# Designing a minibinder against an MPN domain-containing protein

This site on an MPN domain-containing protein mixes two kinds of chemistry: leucines, methionine and valine form a greasy helical surface, with arginines and aspartates nearby. A binder must cover the nonpolar patch without stranding charges away from water. The starting design is a 69-residue minibinder with two helices.

Target sequence: MIYLETYLDDDRLPVIEKTKICEEKVTLNNPELIFNFLNKYLRLGKRTEEYVYLICFDTKSHPLGLFEISHGTVNSAVLSPREIYMKALLCGAANIVMVHNHPSGDVSPSQVDMNAMERIKSVGELLSLPLMDFIICGDISYFSAKKQSIL

Starting binder: LTEEERKEMEEALELVLELLKTQIRVYKKELDEEGDKMSPAERRRAERIYENYKRRYGRLQRMLRRLRQ

Predicted complex (target, then binder):
């Protein structure tokens, strides 16, 4: 599994830097596997701040990598579809999953979370690069918009 | 999307398109100039990478058309 970061090169073009999270090939094709992976390798459910991650997948649902979109105090202005989809396209994604944590452990989505999910979903439909799930992680549980038939 | 947000998205996607175009040129040049010096496995890998960039370039052009509608 690969951690991805974006930066500008000397010609001001966006490029990706890759760092290994683990050597093992991982399967992340359902929310429980994603939740367990992020808690194991990133300790997401134990973080004191809110984080937002983007996971990118190829056409065969193999993970291409993981981006951190934001951390700290998260609000709707921070979750830009522009940044999300630029990153997805830079790694050649066919579809994406968004993951967020609540340090409180309460995994119920806020109205801000719901609004962000709907904006990202709408852009994905427009671009034919679908948002497959929106997951909120706590320490021992998770919410999956896909499992709740919201997506 | 607001008109401003749509324009910002177009600009971001155009940057990715330029990167893909550059990669297509780099791999085509490498295959044309060094392809005969590659092992069969190396050449097949380079050709797959080149074709992947071309497919992504075409897909991104279609996305830009959809966004501009």
């Amino acid at each position: 599994m690969i951690y991805l970061e974006t930066y500008l090169d000397d010609d001001r073009l966006p490029v990706i830097e890759k760092t290994k999270i683990c050597e093992e090939k991982v399967t992340l094709n359902n929310p429980e596997l994603i939740f367990n992976f992020l808690n194991k390798y990133l300790r997401l459910g134990k973080r004191t701040e809110e984080y937002v991650y983007l996971i990118c997948f190829d056409t065969k649902s193999h993970p291409l990598g993981l981006f951190e979109i934001s951390h700290g105090t998260v609000n709707s202005a921070v979750l830009s579809p522009r940044e999300i989809y630029m990153k997805a396209l830079l790694c050649g994604a066919a579809n994406i999953v968004m993951v967020h944590n609540h340090p409180s452990g309460d995994v119920s989505p806020s109205q801000v979370d719901m609004n962000a999910m709907e904006r990202i979903k709408s852009v994905g439909e427009l671009l034919s690069l679908p948002l497959m799930d929106f997951i909120i992680c706590g320490d021992i549980s998770y919410f999956s918009a896909k499992k709740q038939s919201i997506l | 999307l607001t008109e401003e947000e749509r324009k910002e998205m177009e600009e971001a996607l155009e940057l990715v398109l330029e990167l893909l175009k550059t990669q297509i040129r780099v791999y085509k040049k490498e295959l044309d100039e060094e392809g005969d010096k590659m092992s069969p496995a190396e050449r097949r890998r380079a050709e797959r990478i080149y074709e992947n960039y071309k497919r992504r370039y075409g897909r991104l052009q279609r996305m830009l058309r959809r966004l501009r509608q």

All structures and binding effects here are computed, and however believable, none is a measurement. Each candidate is made from the reference, the best design so far, and compared with it. Substitutions are always in the binder.

## Met63→Tyr

Met63, in helix 2, packs against target Leu89, Leu127 and Leu129. What happens with an aromatic ring here?

Prediction: The candidate scores far below the reference, with no reliable binding pose. A rigid, polar-tipped ring probably fits poorly among these leucines.

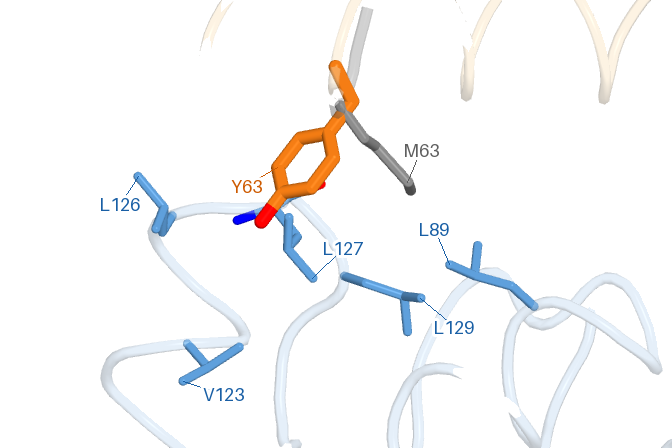
Met63→Tyr overlaid on the earlier pose near target Leu89, Leu127 and Leu129, with the old side chain gray, the new orange and target residues blue. These views use one predicted model apiece and draw its polar contacts as dashes; the description keeps to bonds found in a majority of the models.

## Leu15→Glu

Leu15, in helix 1, rests on target Pro14. How does an acid fare?

Prediction: The two designs score about level. Glu15 forms a salt bridge with target Arg82, perhaps offsetting the lost packing.

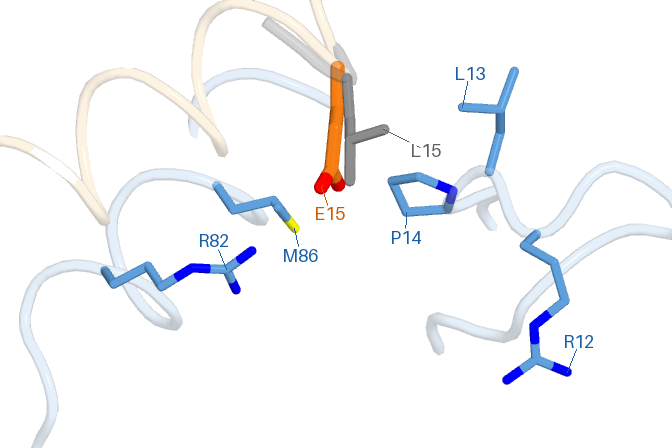
Leu15→Glu near target Pro14 and Arg82.

## Ala12→Gln

Ala12, in helix 1, touches target Arg82 and Met86. What does a longer, polar side chain do?

Prediction: The predicted effect is negative, and the pose becomes uncertain. The amide may be partly buried without hydrogen-bond partners.

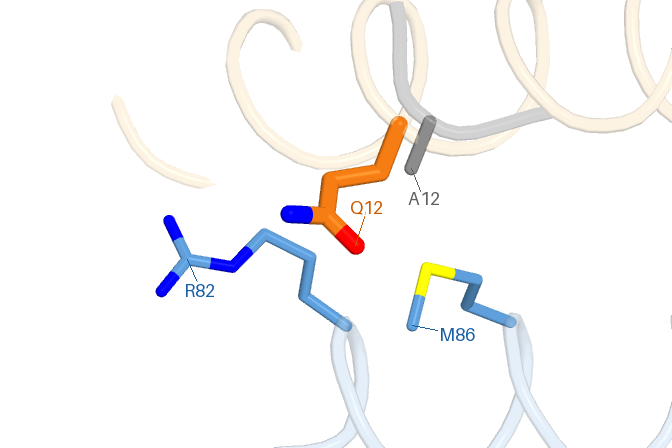
Ala12→Gln beside target Arg82 and Met86.

## Leu15→Asp + Arg66→His

Leu15 contacts target Pro14, while Arg66, in helix 2, only grazes target Leu126 and Ser128. What follows from replacing both?

Prediction: The score is essentially unchanged. Asp15 lies against target Leu13 and Pro14, and His66 against Leu126. Position 15 again appears to tolerate an acid.

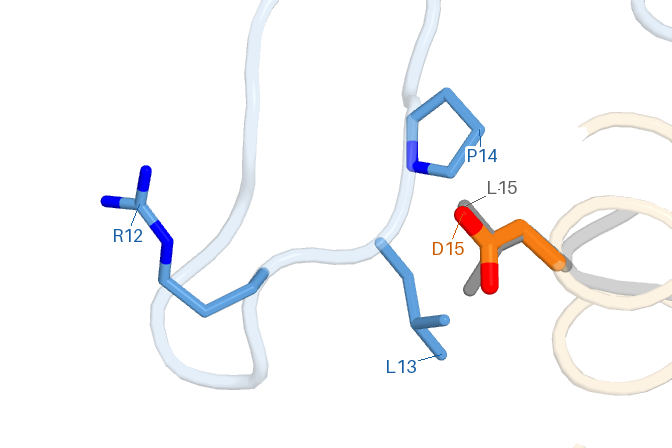
Leu15→Asp near target Leu13 and Pro14.

## Glu5→Asp

Glu5, in helix 1, forms a salt bridge with target Arg119. Does its length matter?

Prediction: The predicted effect is neutral. Asp5 keeps the bridge, so either acid seems to reach.

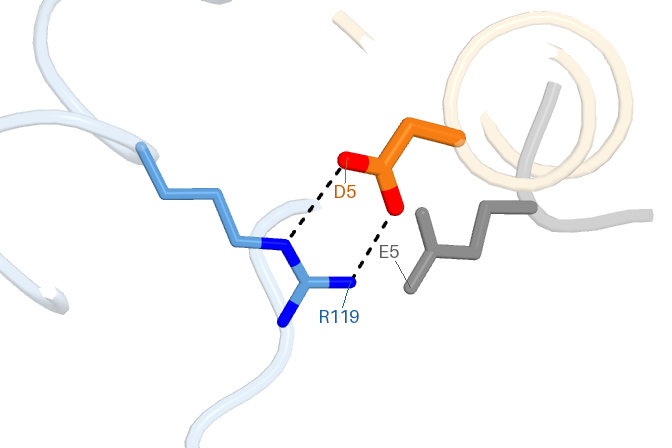
Glu5→Asp with target Arg119.

## Leu15→Gly + Leu60→Met

Leu15 sits on target Pro14, and Leu60, in helix 2, brushes target Leu89. How does this pair compare?

Prediction: It comes out behind in the prediction, without a dependable pose. Glycine may loosen helix 1, but Met60 could also be responsible.

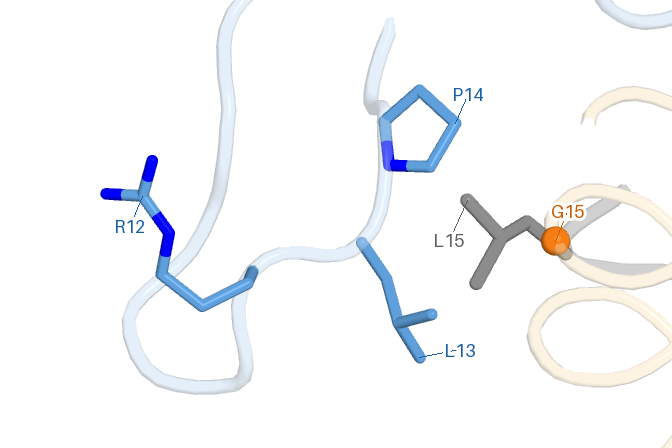
Leu15→Gly near target Leu13 and Pro14.

## Val16→Ile + Arg59→Ile

Val16, in helix 1, packs against target Leu89 and Leu90. Arg59, in helix 2, hydrogen-bonds to the target backbone at Ala93 and Ser128. What do two isoleucines do?

Prediction: The predicted effect is strongly negative, and no trustworthy pose emerges. Ile59 cannot make those side-chain hydrogen bonds and Ile16 may crowd the leucines; either could matter.

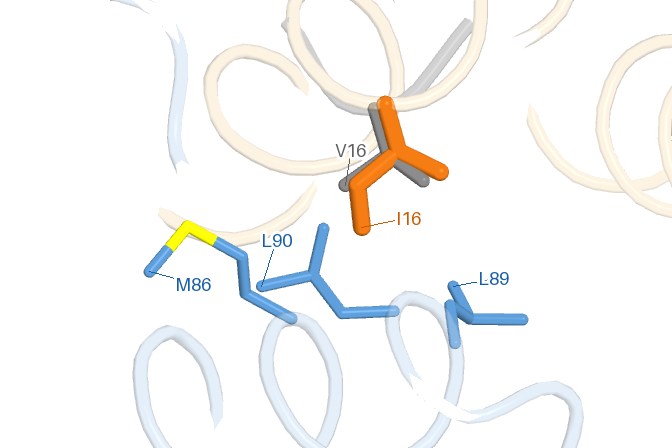
Val16→Ile overlaid on the earlier pose near target Met86, Leu89 and Leu90.

## Leu1→Ile

Leu1, in the N-terminal loop, touches target Val123. What if the branch in its side chain moves?

Prediction: The candidate roughly ties with the reference. Ile1 meets target Leu126 instead, apparently trading one nonpolar contact for another.

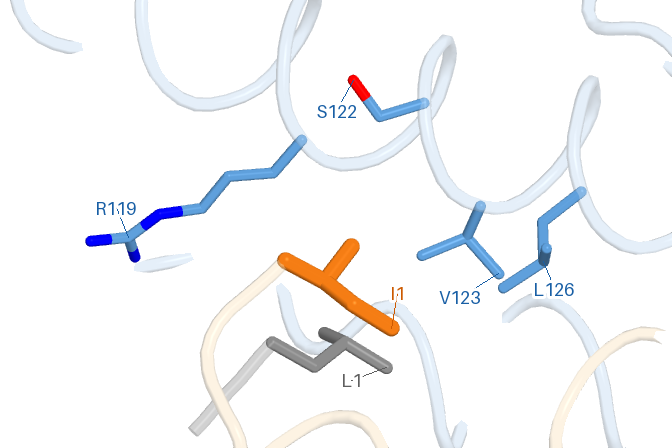
Leu1→Ile near target Val123 and Leu126.

## Met9→Val

Met9, in helix 1, lies against target Pro81 and Arg82. How does a shorter hydrophobic residue compare?

Prediction: Neither design comes out ahead. Val9 contacts target Pro81 and Val123, while binder Glu8 picks up target Arg82. The packing seems able to rearrange.

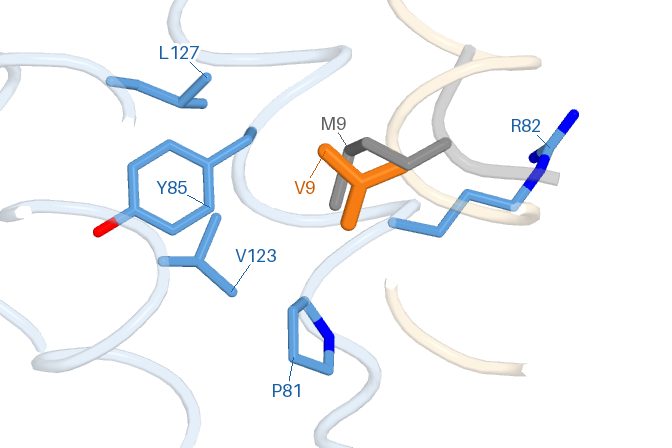
Met9→Val near target Pro81, Arg82 and Val123.

## Val16→Ala

Val16 meets target Leu89 and Leu90. What is the effect of removing two methyl groups?

Prediction: This candidate scores below the reference and has no well-defined pose. Alanine likely leaves a gap against the leucines.

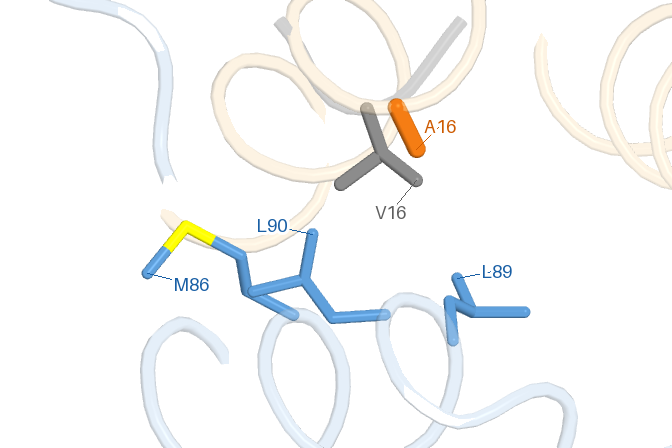
Val16→Ala overlaid on the earlier pose near target Leu89 and Leu90.

## Leu19→Tyr

Leu19, in helix 1, makes only glancing contact with target Pro14 and Leu90. What happens with an aromatic ring here?

Prediction: The candidate comes out far ahead in the prediction and becomes the reference. Tyr19 packs against both residues, its broad ring probably filling space that leucine leaves open.

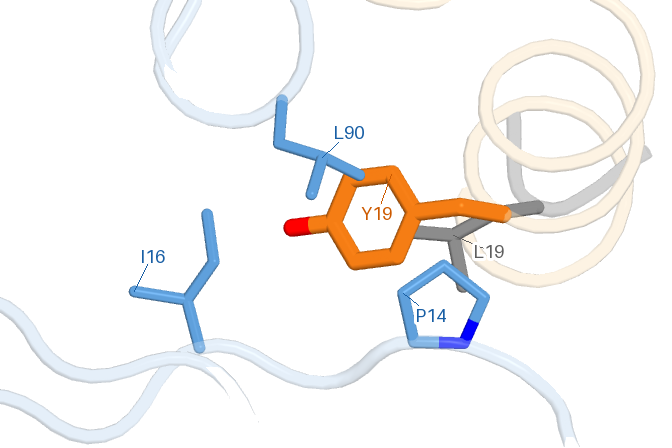
Leu19→Tyr near target Pro14 and Leu90.

## Glu18→Gln

Glu18, in helix 1, leans on target Leu13. Does its charge matter?

Prediction: The score hardly moves. Gln18 only skims that leucine, suggesting that neither charge nor contact counts for much.

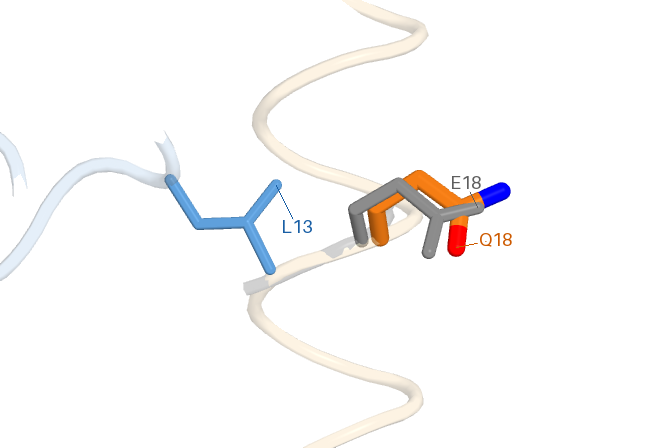
Glu18→Gln beside target Leu13.

## Ala12→Met

Ala12 touches target Arg82 and Met86. What does a longer, nonpolar side chain do?

Prediction: The predicted effect is positive, so Met12 joins Tyr19 in the reference. It keeps both contacts and adds target Tyr85 and Leu89, although binder Met63 loses Leu89. Given the glutamine result, the gain likely needs nonpolar character as well as length.

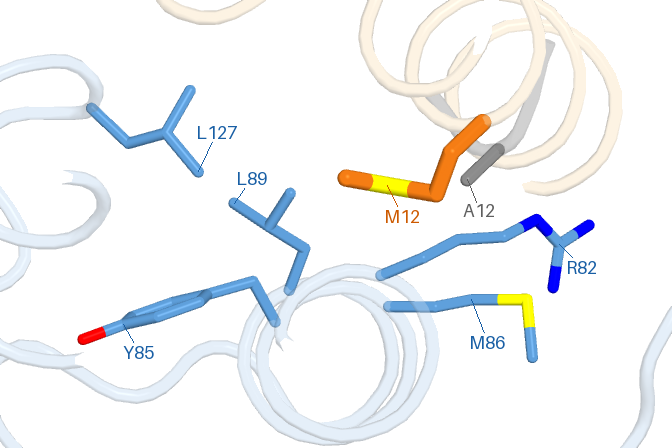
Ala12→Met among target Arg82, Tyr85, Met86 and Leu89.

## Met12→Lys

Met12 packs against target Arg82, Tyr85, Met86 and Leu89. How does a long, charged residue compare?

Prediction: Lysine scores below methionine. It forms a salt bridge with target Glu83 but loses Tyr85 and Leu89, and the ion pair apparently cannot repay that packing.

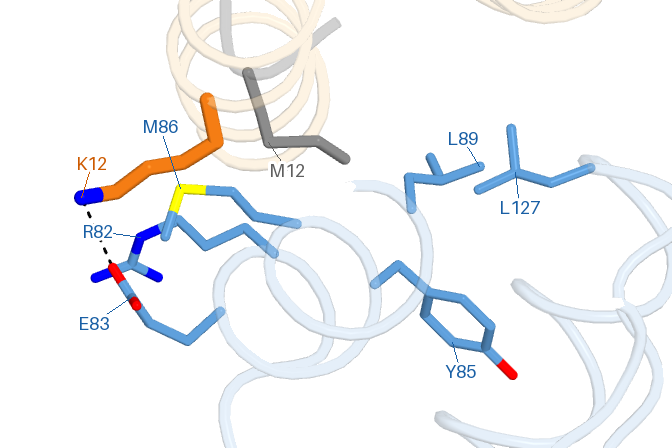
Met12→Lys near target Arg82, Glu83, Tyr85, Met86 and Leu89.

## Met9→Pro

Met9 contacts target Pro81 and Arg82. What does proline do here?

Prediction: The candidate falls far behind in the prediction. Pro9 loses both contacts and touches target Leu126. Since valine is tolerated, the likely cause is that proline, lacking a backbone NH, distorts helix 1.

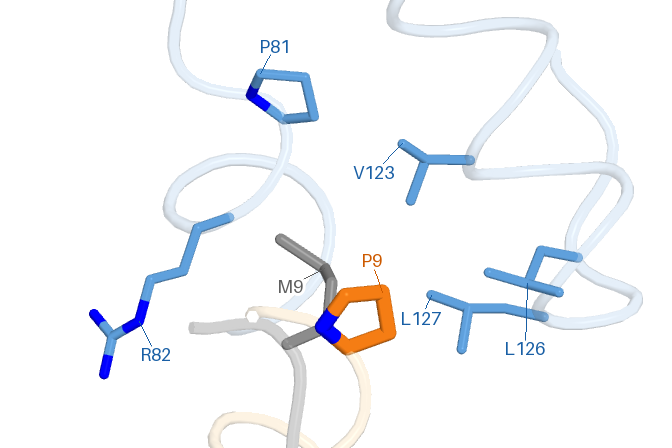
Met9→Pro near target Pro81, Arg82 and Leu126.

## Glu8→Ser + Tyr19→Phe

Glu8, in helix 1, rests against target Arg82, and Tyr19 against target Pro14 and Leu90. What follows from trimming both?

Prediction: The pair scores about even with the reference, which stays. Ser8 hydrogen-bonds to Arg82 and Phe19 keeps both contacts, suggesting that the ring matters more than its hydroxyl.

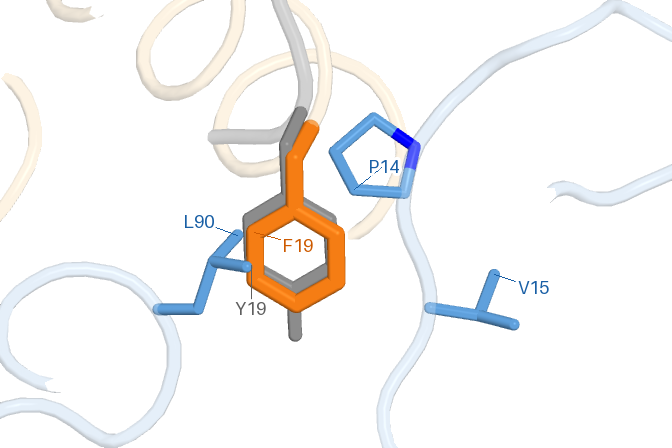
Tyr19→Phe near target Pro14 and Leu90.

## Leu1→Val + Thr22→Lys

In the current reference, Leu1 touches target Leu126, and Thr22, in helix 1, scarcely reaches target Leu13. How does this pair compare?

Prediction: It scores above the reference, and both substitutions are carried forward. Val1 contacts target Ser122 and Leu126, while Lys22 forms salt bridges with target Asp9 and Asp11. Charge pairing is a plausible contributor, but neither substitution is tested alone.

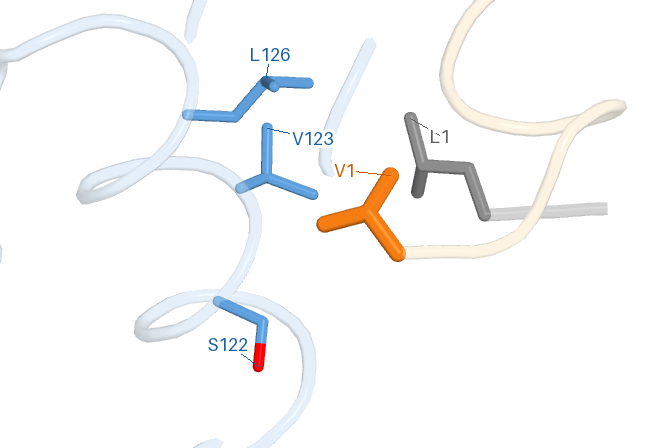
Leu1→Val near target Ser122, Val123 and Leu126.

## Tyr19→Phe + Leu67→Tyr

Tyr19 packs against target Pro14 and Leu90, and Leu67, in helix 2, against target Leu126. What do these two rings do?

Prediction: The predicted effect is negative. Phe19 keeps only Leu90, Tyr67 finds no stable contact, and binder Val1 loses both its partners. Phe19 is tolerated alongside Ser8, which points toward Tyr67 without proving it responsible.

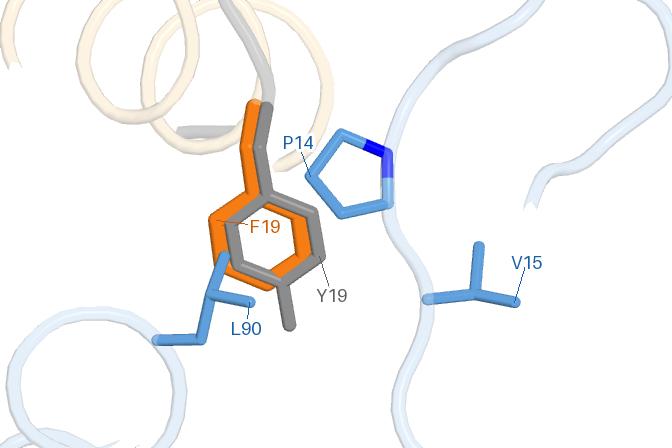
Tyr19→Phe near target Pro14 and Leu90.

## Met12→Ser

Met12 spans target Arg82, Tyr85, Met86 and Leu89. How does a small, polar residue compare?

Prediction: Serine scores far below methionine. It hydrogen-bonds to Arg82 and still touches Met86, but reaches neither Tyr85 nor Leu89, probably leaving the nonpolar patch underfilled.

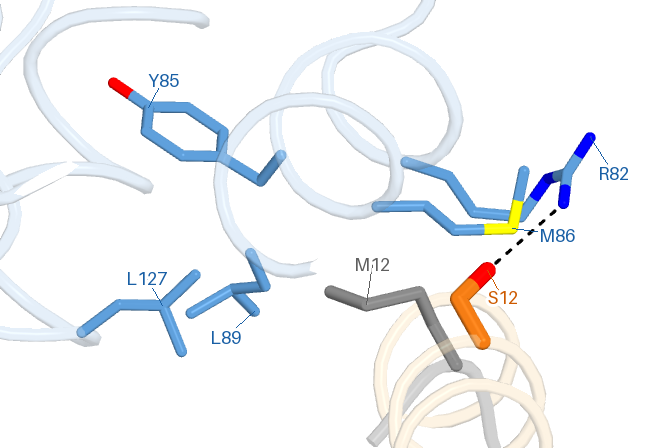
Met12→Ser near target Arg82, Tyr85, Met86 and Leu89.

## The resulting design

The best design carries Leu1→Val + Ala12→Met + Leu19→Tyr + Thr22→Lys. It comes out far ahead of the start in the prediction, and its interface is modelled with confidence.

Final binder: VTEEERKEMEEMLELVLEYLKKQIRVYKKELDEEGDKMSPAERRRAERIYENYKRRYGRLQRMLRRLRQ

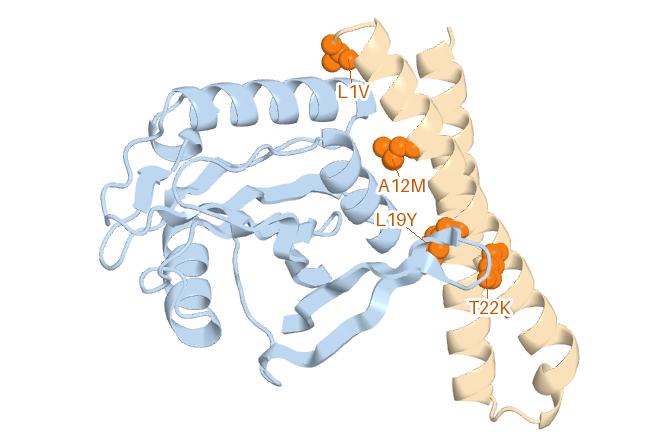
The final complex, with the target pale blue, the binder pale orange and side chains that differ from the start as orange spheres.

## What this target wants from a binder

The predictions favor a nonpolar stripe along binder helix 1. Position 12 does best with methionine, long enough to reach target Tyr85 and Leu89. Position 16 prefers valine to alanine against target Leu89 and Leu90, and position 19 favors an aromatic ring over target Pro14 and Leu90. Position 9 accepts methionine or valine.

In helix 2, the modelled interface uses Leu60, Met63 and Leu67 against target Leu89, Leu127 and Leu126, respectively. Arg56 hydrogen-bonds to the target backbone at Leu89 and Leu90, though its importance is untested.

Charges appear to suit the rim: an acid at binder position 5 faces target Arg119, and Lys22, favored together with Val1, faces target Asp9 and Asp11. Binder positions 15 and 18 tolerate the acids and the amide tried there, respectively.

The predictions argue against polar or charged residues at binder position 12, proline at 9, alanine at 16 and tyrosine at 63. Gly15, Met60, Ile16, Ile59 and Tyr67 deserve caution, though each appears only in a pair. At this site, a new salt bridge or hydrogen bond is not predicted to make up for lost packing at the center of the interface.